The last residue of the target sequence, a phenylalanine, offered a large aromatic ring at one edge of a mostly helical site. The target was a response regulator transcription factor from Tenacibaculum, possibly a single domain of it, and the binder was an antibody Fv.

Target sequence: MNDSIEAPIKVEEIVFRKENEERYKSLTCKEKEVFELVIKGNSTKQISEMLFIASNTVSTHRKRIKEKLELFSSSDWFKYAIAFEIPVF

Starting design: VH: EVQLQQSGAELVRAGSSVKMSCKASGYTFTFNTINWVKQRPGQGLEWIGYIFEAFDYTKYNEKFKGKTTLTVDKSSSTAYMQLRSLTSEDSAVYFCARVSLFSPDGYEVYWGQGTTLTVSS VL: DIQMTQTTSSLSASLGDRVTISCRASQDISKYLNWYQQKPDGTVSLLIYYASRLQSGVPSRFSGSGSGTDYSLTISNLEQEDIATYFCQQEKSNRLTFGGGTKLEIK

Here is the predicted structure of the unmutated complex.
């Protein structure tokens, strides 16, 4: 078994977490809830129904999350999910 | 329609290794996780870990870290699970389950049909 | 680990009955709970996600409810095809866990 693969991955996660912890902490409770549901693969419509809020409100939360966490691509979302141990299943 | 086709049943001697596959078809979305689940005869389900297909990232249940290796071949849309140092405790049905992320249809989970592993001494 | 408990391991009911299967988590899972059906031939499929959301294509006679630590799956108007084992599963934590399963048989 190649042990070198595991070590580099853990270092990268730790560094990303430390560099972005304050950004992540800046999310409101509702924004974190929306973030987690997006990471799990839910659409804006599904999230609207799950949280009993308007689709426009979900879209606003998604926009604020993108701004606060500086998310420019789909992969940026998963960097946070991995580093902050949010389930992606 | 999404389909996960798992490799056929295996009969393997204790102490050896086995590598089973889970091939996905019928979808166009590339962001997903492939989860692996163990079911011993007459028992419940136990999560082994996942591999994030788009990234070279794996997450393991701590119980399985020394037992298993998860890999993916993106060109064939096939995920693999290797089990090593086999014992009778490893005799089980092993499922793969795909979770689609950022799908136009939203949250979806699809399961393979399972691969039966029998470990003989 | 978050332990998931299904106290009823098997259950018998008649066609047309309404049955309820319970699932309890060892700590709050905030509705991050799925229900799966495993048919006698071993095939597994998702029925319910987020405690109460029906997966596409699942008959409306299936429903889920609950919050916090206590959850349930209800099958109304039981049909022959509902013979299966039902598992709850939490996805609140990164270490997924399943309930022990409830095997449903029809008299």
């Amino acid at each position: 078994m190649n042990d070198s693969i595991e070590a580099p991955i853990k270092v990268e996660e730790i560094v990303f977490r430390k560099e972005n912890e304050e950004r992540y902490k800046s999310l409101t409770c509702k924004e974190k809830e929306v973030f987690e549901l997006v990471i799990k693969g839910n659409s804006t419509k599904q999230i609207s129904e799950m949280l009993f809020i308007a689709s426009n409100t979900v879209s606003t939360h998604r926009k604020r999350i993108k701004e606060k966490l500086e998310l420019f691509s789909s992969s940026d979302w998963f960097k946070y999910a991995i580093a902050f141990e949010i389930p992606v299943f | 329609e999404v389909q996960l086709q798992q490799s056929g049943a295996e009969l393997v001697r204790a102490g050896s290794s086995v590598k089973m596959s889970c091939k996905a078809s019928g979808y166009t979305f590339t962001f997903n996780t492939i989860n692996w689940v163990k079911q011993r005869p007459g028992q419940g389900l136990e999560w082994i870990g996942y591999i994030f297909e788009a990234f070279d990232y794996t997450k393991y249940n701590e119980k399985f870290k020394g037992k298993t290796t998860l890999t993916v071949d993106k060109s064939s849309s096939t995920a693999y699970m290797q089990l090593r140092s086999l014992t009778s405790e490893d005799s089980a049905v092993y499922f793969c389950a795909r979770v689609s992320l950022f799908s136009p249809d939203g949250y979806e989970v699809y399961w393979g049909q399972g691969t039966t592993l029998t470990v003989s001494s | 680990d978050i332990q998931m408990t299904q106290t009823t391991s098997s259950l018998s009911a008649s066609l047309g009955d309404r049955v309820t299967i319970s699932c309890r988590a060892s700590q709050d899972i905030s509705k991050y709970l799925n229900w799966y059906q495993q048919k006698p031939d071993g095939t597994v499929s998702l029925l319910i996600y987020y405690a109460s959301r029906l997966q596409s294509g699942v008959p409306s006679r299936f429903s889920g409810s609950g919050s916090g630590t206590d959850y349930s799956l209800t099958i109304s108007n039981l049909e022959q095809e509902d013979i299966a084992t039902y598992f709850c599963q939490q996805e609140k934590s990164n270490r997924l866990t399943f309930g022990g399963g409830t095997k449903l048989e029809i008299k």

All structures and all changes in binding were computed, and none was checked by experiment. Heavy- and light-chain residues carry the prefixes H: and L:, target residues carry none, and numbering is sequential along each chain. Each trial was compared with the baseline, the best design up to that point.

## Trial 1

L:L96D, in CDR-L3, scored below the starting design and was dropped. The leucine had packed against F89, whereas aspartate made no steady target contact. A short, charged side chain was probably a poor neighbour for the ring.

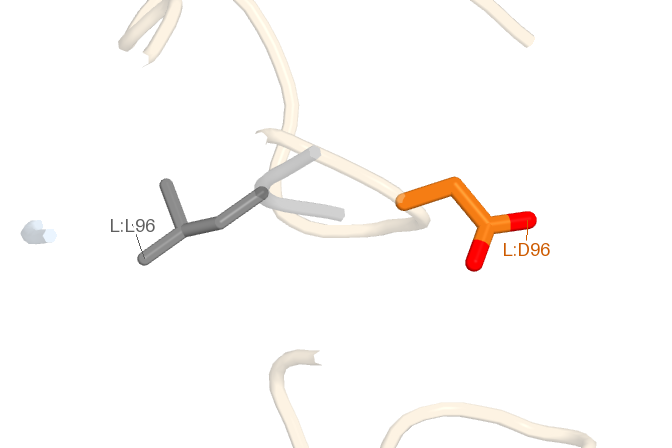
L:L96D, with the old binder laid onto the new pose and no target residue near enough to draw; close-ups show old side chains gray, new ones orange and target residues blue. These views use one predicted model apiece and draw its polar contacts as dashes; a bond that most other predictions lack is treated as absent in the text.

## Trial 2

H:T33I (CDR-H1) with H:S100A (CDR-H3) ranked level with the baseline, which stayed. Isoleucine packed on V88 as threonine had, and alanine gave up only a faint contact with G41. H:F55 reached I82 while H:Y57 lost its hydrogen bond to E13, changes that may have offset each other.

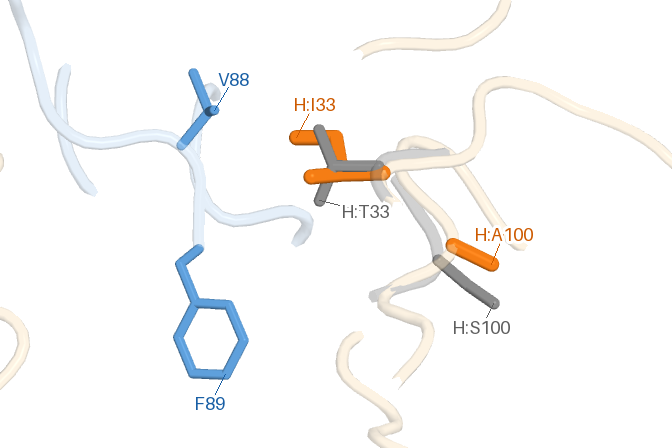
H:T33I and H:S100A, with V88 and F89.

## Trial 3

H:F52G and H:K59G (CDR-H2), together with H:V99I (CDR-H3), gave a large predicted loss and were discarded. The binder could no longer be placed reliably. H:F52 had covered F78 and V88, H:V99 had met F89, and H:K59 had lacked a steady partner. Removing the aromatic ring was a plausible cause, though it was not tested alone.

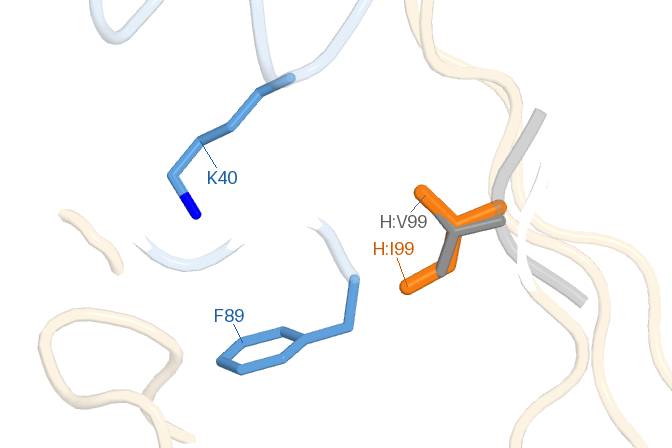
H:V99I, with K40 and F89.

## Trial 4

H:S103N (CDR-H3) with L:E91Y (CDR-L3) ranked higher and became the baseline. Asparagine grazed S43, where serine had had no partner. Tyrosine kept the glutamate's packing on K40 and F89 but not its backbone hydrogen bond to K40.

Elsewhere H:F55 reached I82 and H:Y107 reached F89, while H:Y57 let go of I9 and E13, and L:Y32 lost its hydrogen bond to E36. Removing a charge beside F89 may have helped, but neither mutation could be credited alone.

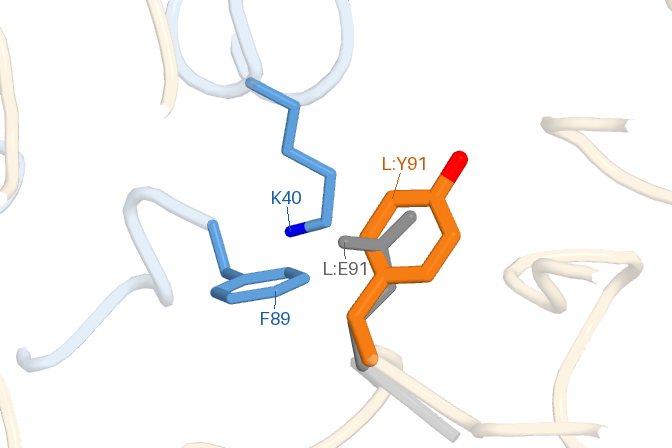
L:E91Y, with K40 and F89.

## Trial 5

L:Q89W, in CDR-L3, was inferior by the score and was not kept. Glutamine had rested against the target's F89; tryptophan did not, although H:W47 and H:Y50 picked up contact with it. The bulky indole probably did not fit where the two variable domains meet.

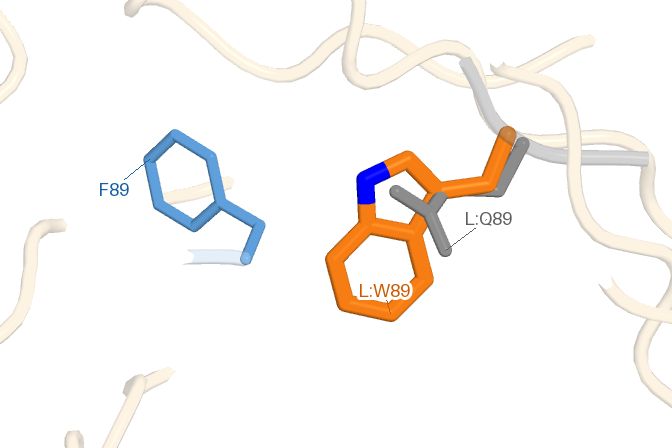
L:Q89W, with the target's F89.

## Trial 6

L:Y91S brought a predicted gain and was carried forward. Tyrosine had only packed on K40 and F89. Serine still touched F89, and it hydrogen-bonded to K40 through both side chain and backbone, and to the backbone of F89. The bond from L:Y32 to E36 also returned. This single mutation suggested that a small hydroxyl reached polar partners that the large ring could not.

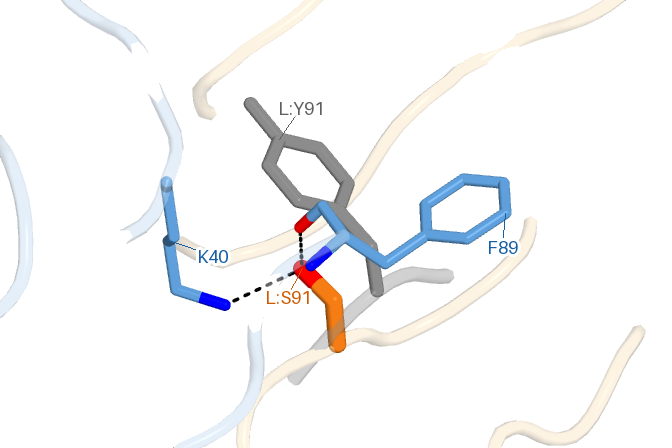
L:Y91S, with K40 and F89.

## Trial 7

L:Q55R, in CDR-L2, left the score essentially unchanged and was not adopted. Neither side chain held a contact with the target, so the added charge apparently had nothing to act on.

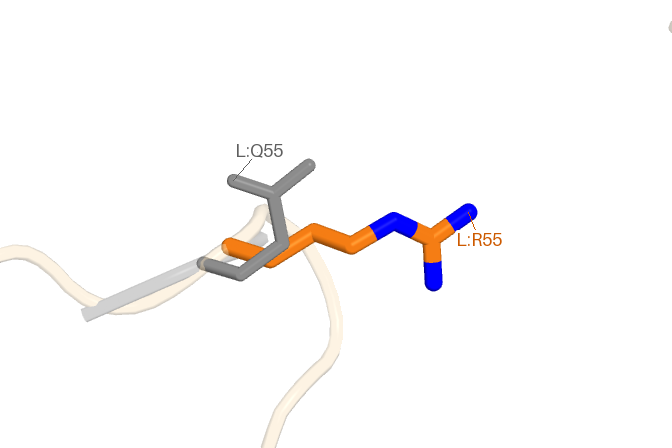
L:Q55R, with no target residue near enough to draw.

## Trial 8

H:F55M (CDR-H2) with L:K92Y (CDR-L3) ranked lower, and the baseline stood. Phenylalanine had spanned I9, V11, S75, F78 and I82. Methionine kept S75 and F78 and added K79, but lost the aliphatic partners, and the backbone bond from H:A54 to I9 disappeared. L:92 only brushed P87 in either form, so losing the broad ring seemed the likelier cause.

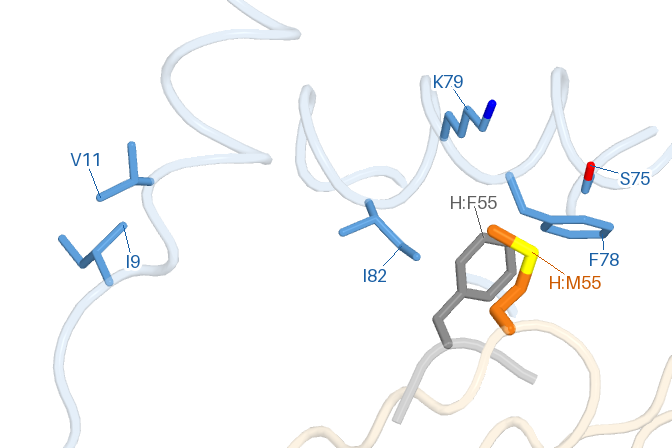
H:F55M, with I9, V11, S75, F78, K79 and I82.

## Trial 9

H:E53P (CDR-H2), H:P104G (CDR-H3) and L:R53T (CDR-L2) scored far below the baseline and were set aside. Arginine had packed on E49 and M50 and formed a salt bridge with E49; threonine merely skimmed Q46. The pose shifted: H:F31 left S74 and F78, H:T33 left V88, H:F55 met E12, E13 and F16, and the new glycine's backbone bonded to R62. H:53 contacted nothing before or after. The lost salt bridge or a proline-distorted CDR-H2 could each have contributed.

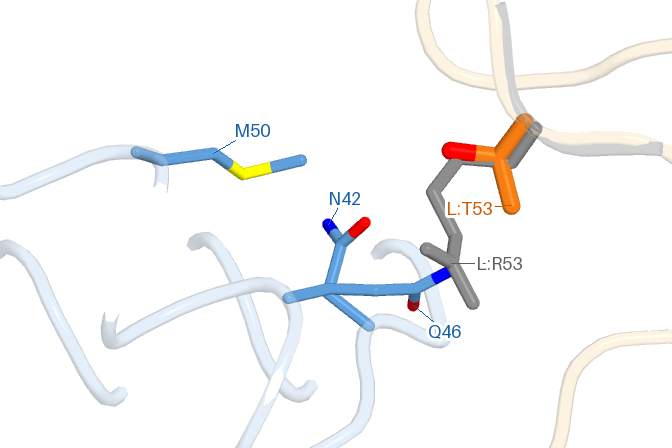
L:R53T, with N42, Q46 and M50, and the old binder laid onto the new pose.

## Trial 10

For H:N35D (CDR-H1), H:K59R (CDR-H2) and H:S100I (CDR-H3), the result was a large predicted loss, and none was retained. Arginine traded a faint contact with E85 for a salt bridge to E13 and a hydrogen bond to the I82 backbone. H:100 stayed marginal beside G41. Aspartate packed on F89 as asparagine had, and burying its charge there may have outweighed the new bonds. H:Y50 also lost V88, and both H:A54 and H:F55 lost I9.

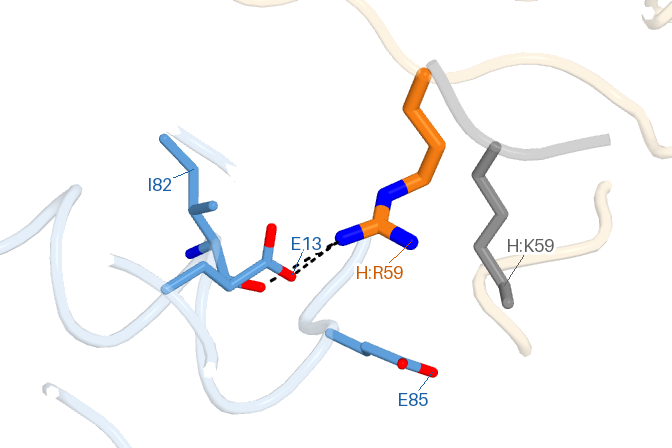
H:K59R, with E13, I82 and E85.

## Trial 11

H:T33L (CDR-H1), H:L101F (CDR-H3) and L:Y50L (CDR-L2) ranked much lower and were dropped. All kept their partners: V88 for H:33, L37 and M50 for L:50, and K40, F78 and V88 for H:101, which added I39. These contacts did not explain the result. Altered side-chain shapes may have disturbed the fit, since backbone bonds from H:A54 to I9 and H:Y107 to Q46 were lost, as was the packing of H:F55 on V11.

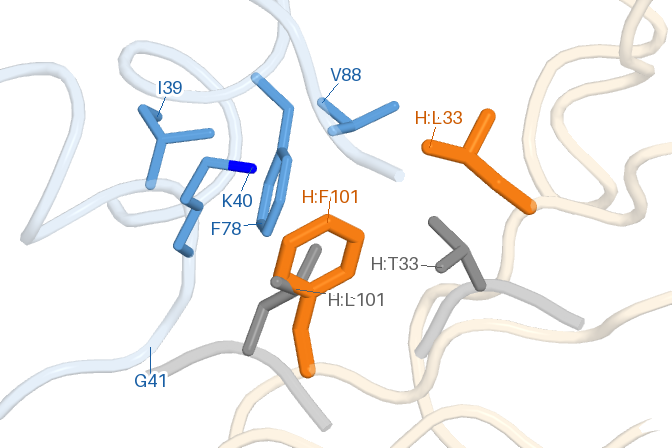
H:L101F and H:T33L, with I39, K40, G41, F78 and V88.

## Trial 12

H:A54D (CDR-H2) with H:F102P (CDR-H3) was far inferior by the score, leaving the baseline in place. Phenylalanine had sat among V38, S74, W77 and F78, and proline engaged none of them. Aspartate lost alanine's backbone bond to I9 and only grazed S75. The binder shifted, with H:T33 leaving V88 and H:F55 leaving I9 and V11. Vacating the largely hydrophobic patch probably mattered, though that mutation was not isolated.

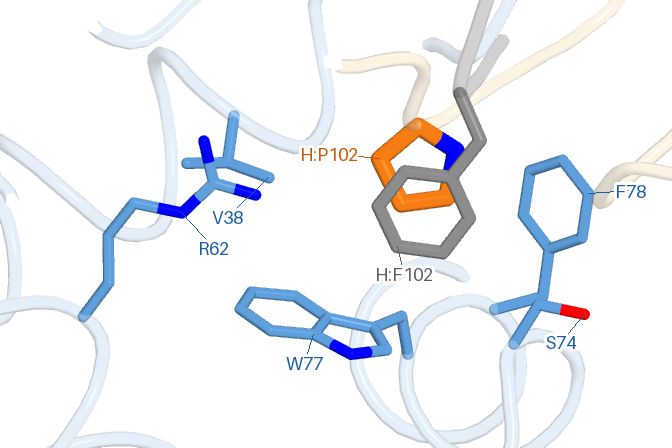
H:F102P, with V38, R62, S74, W77 and F78.

## Trial 13

H:P104G and H:E108K (CDR-H3), with L:R95P (CDR-L3), scored above the baseline and replaced it. Proline at H:104 had made no steady contact, whereas glycine formed a backbone hydrogen bond with G41. The other mutated positions stayed off the target.

H:W47 and H:A97 gained F89, and H:Y57 bonded to E13 again. In exchange, H:L101 left K40, and H:Y107 lost its backbone bonds to G41 and Q46. Glycine's flexibility may have let the loop resettle, but it had also been part of the loss in trial 9, so its own contribution remained uncertain.

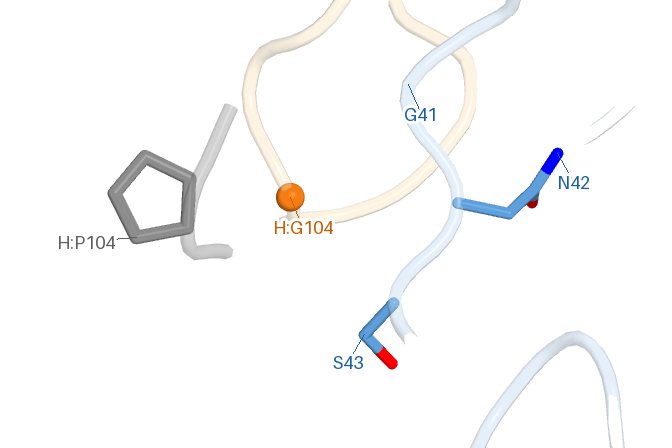
H:P104G, with G41, N42 and S43.

## Trial 14

H:F52S and H:F55L (CDR-H2), with H:G106N (CDR-H3), produced a large predicted loss and were not kept. Serine hardly reached F78, on which H:F52 had packed. Leucine held F78 but gave up S75 and I82. Asparagine lost the glycine's backbone bonds to G41 and Q46, and L:S91 lost its bond to F89. Thinner aromatic cover and a disturbed CDR-H3 probably both counted, despite new hydrogen bonds from the light chain to K40 and E85.

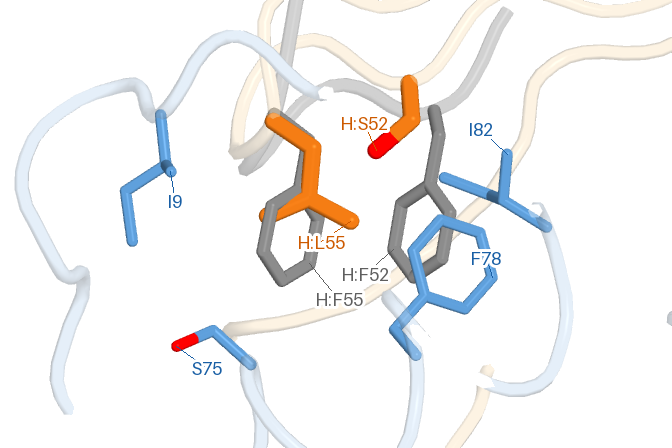
H:F55L and H:F52S, with I9, S75, F78 and I82.

## Trial 15

H:S100L, in CDR-H3, scored about the same as the baseline and was not adopted. Serine and leucine alike only brushed K40, so the extra bulk apparently found nothing to fill.

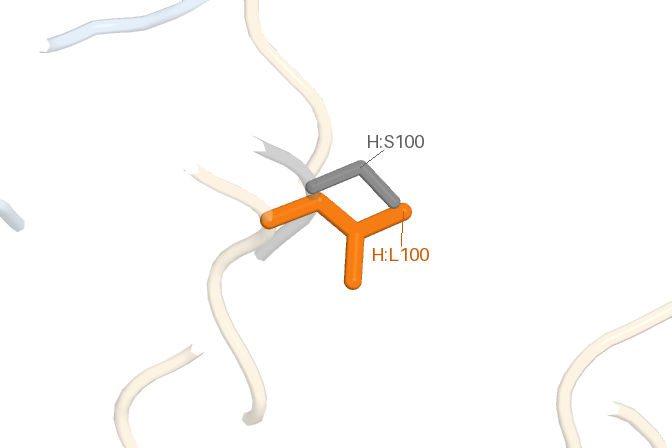
H:S100L, with no target residue near enough to draw.

## What the predictions favored

The best design came from trial 13 and ranked far higher than the start, with a confidently modelled interface. It carried H:S103N, H:P104G, H:E108K, L:E91S (by way of tyrosine) and L:R95P.

Final design: VH: EVQLQQSGAELVRAGSSVKMSCKASGYTFTFNTINWVKQRPGQGLEWIGYIFEAFDYTKYNEKFKGKTTLTVDKSSSTAYMQLRSLTSEDSAVYFCARVSLFNGDGYKVYWGQGTTLTVSS VL: DIQMTQTTSSLSASLGDRVTISCRASQDISKYLNWYQQKPDGTVSLLIYYASRLQSGVPSRFSGSGSGTDYSLTISNLEQEDIATYFCQQSKSNPLTFGGGTKLEIK

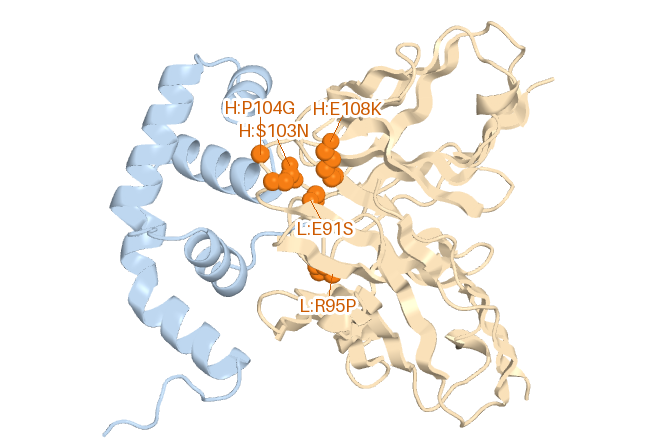
The final complex, with the target pale blue, the binder pale orange and side chains that differ from the start as orange spheres.

The predictions favored enclosing F89 between the variable domains with uncharged side chains, including H:N35, H:W47, H:V99, H:Y107 and L:L96. Compact polar groups at L:Q89 and L:S91 suited its backbone, and the serine also held K40.

Around F78, they favored aromatic rings at H:31, H:52, H:55 and H:102, with leucine at H:101. Glycines at H:104 and H:106 accompanied backbone bonding to G41. L:Y32 and L:Y50 covered L37, while L:R53 and H:K59 supplied positive charges for E49 and E85. Much of this support came from combined mutations or retained contacts, so it was weaker than the evidence for L:S91.

Substitutions at H:100 and L:55 offered no predicted benefit. The changes to avoid, by these predictions, were aspartate beside F89, excess bulk at L:89 or L:91, and loss of the rings over F78.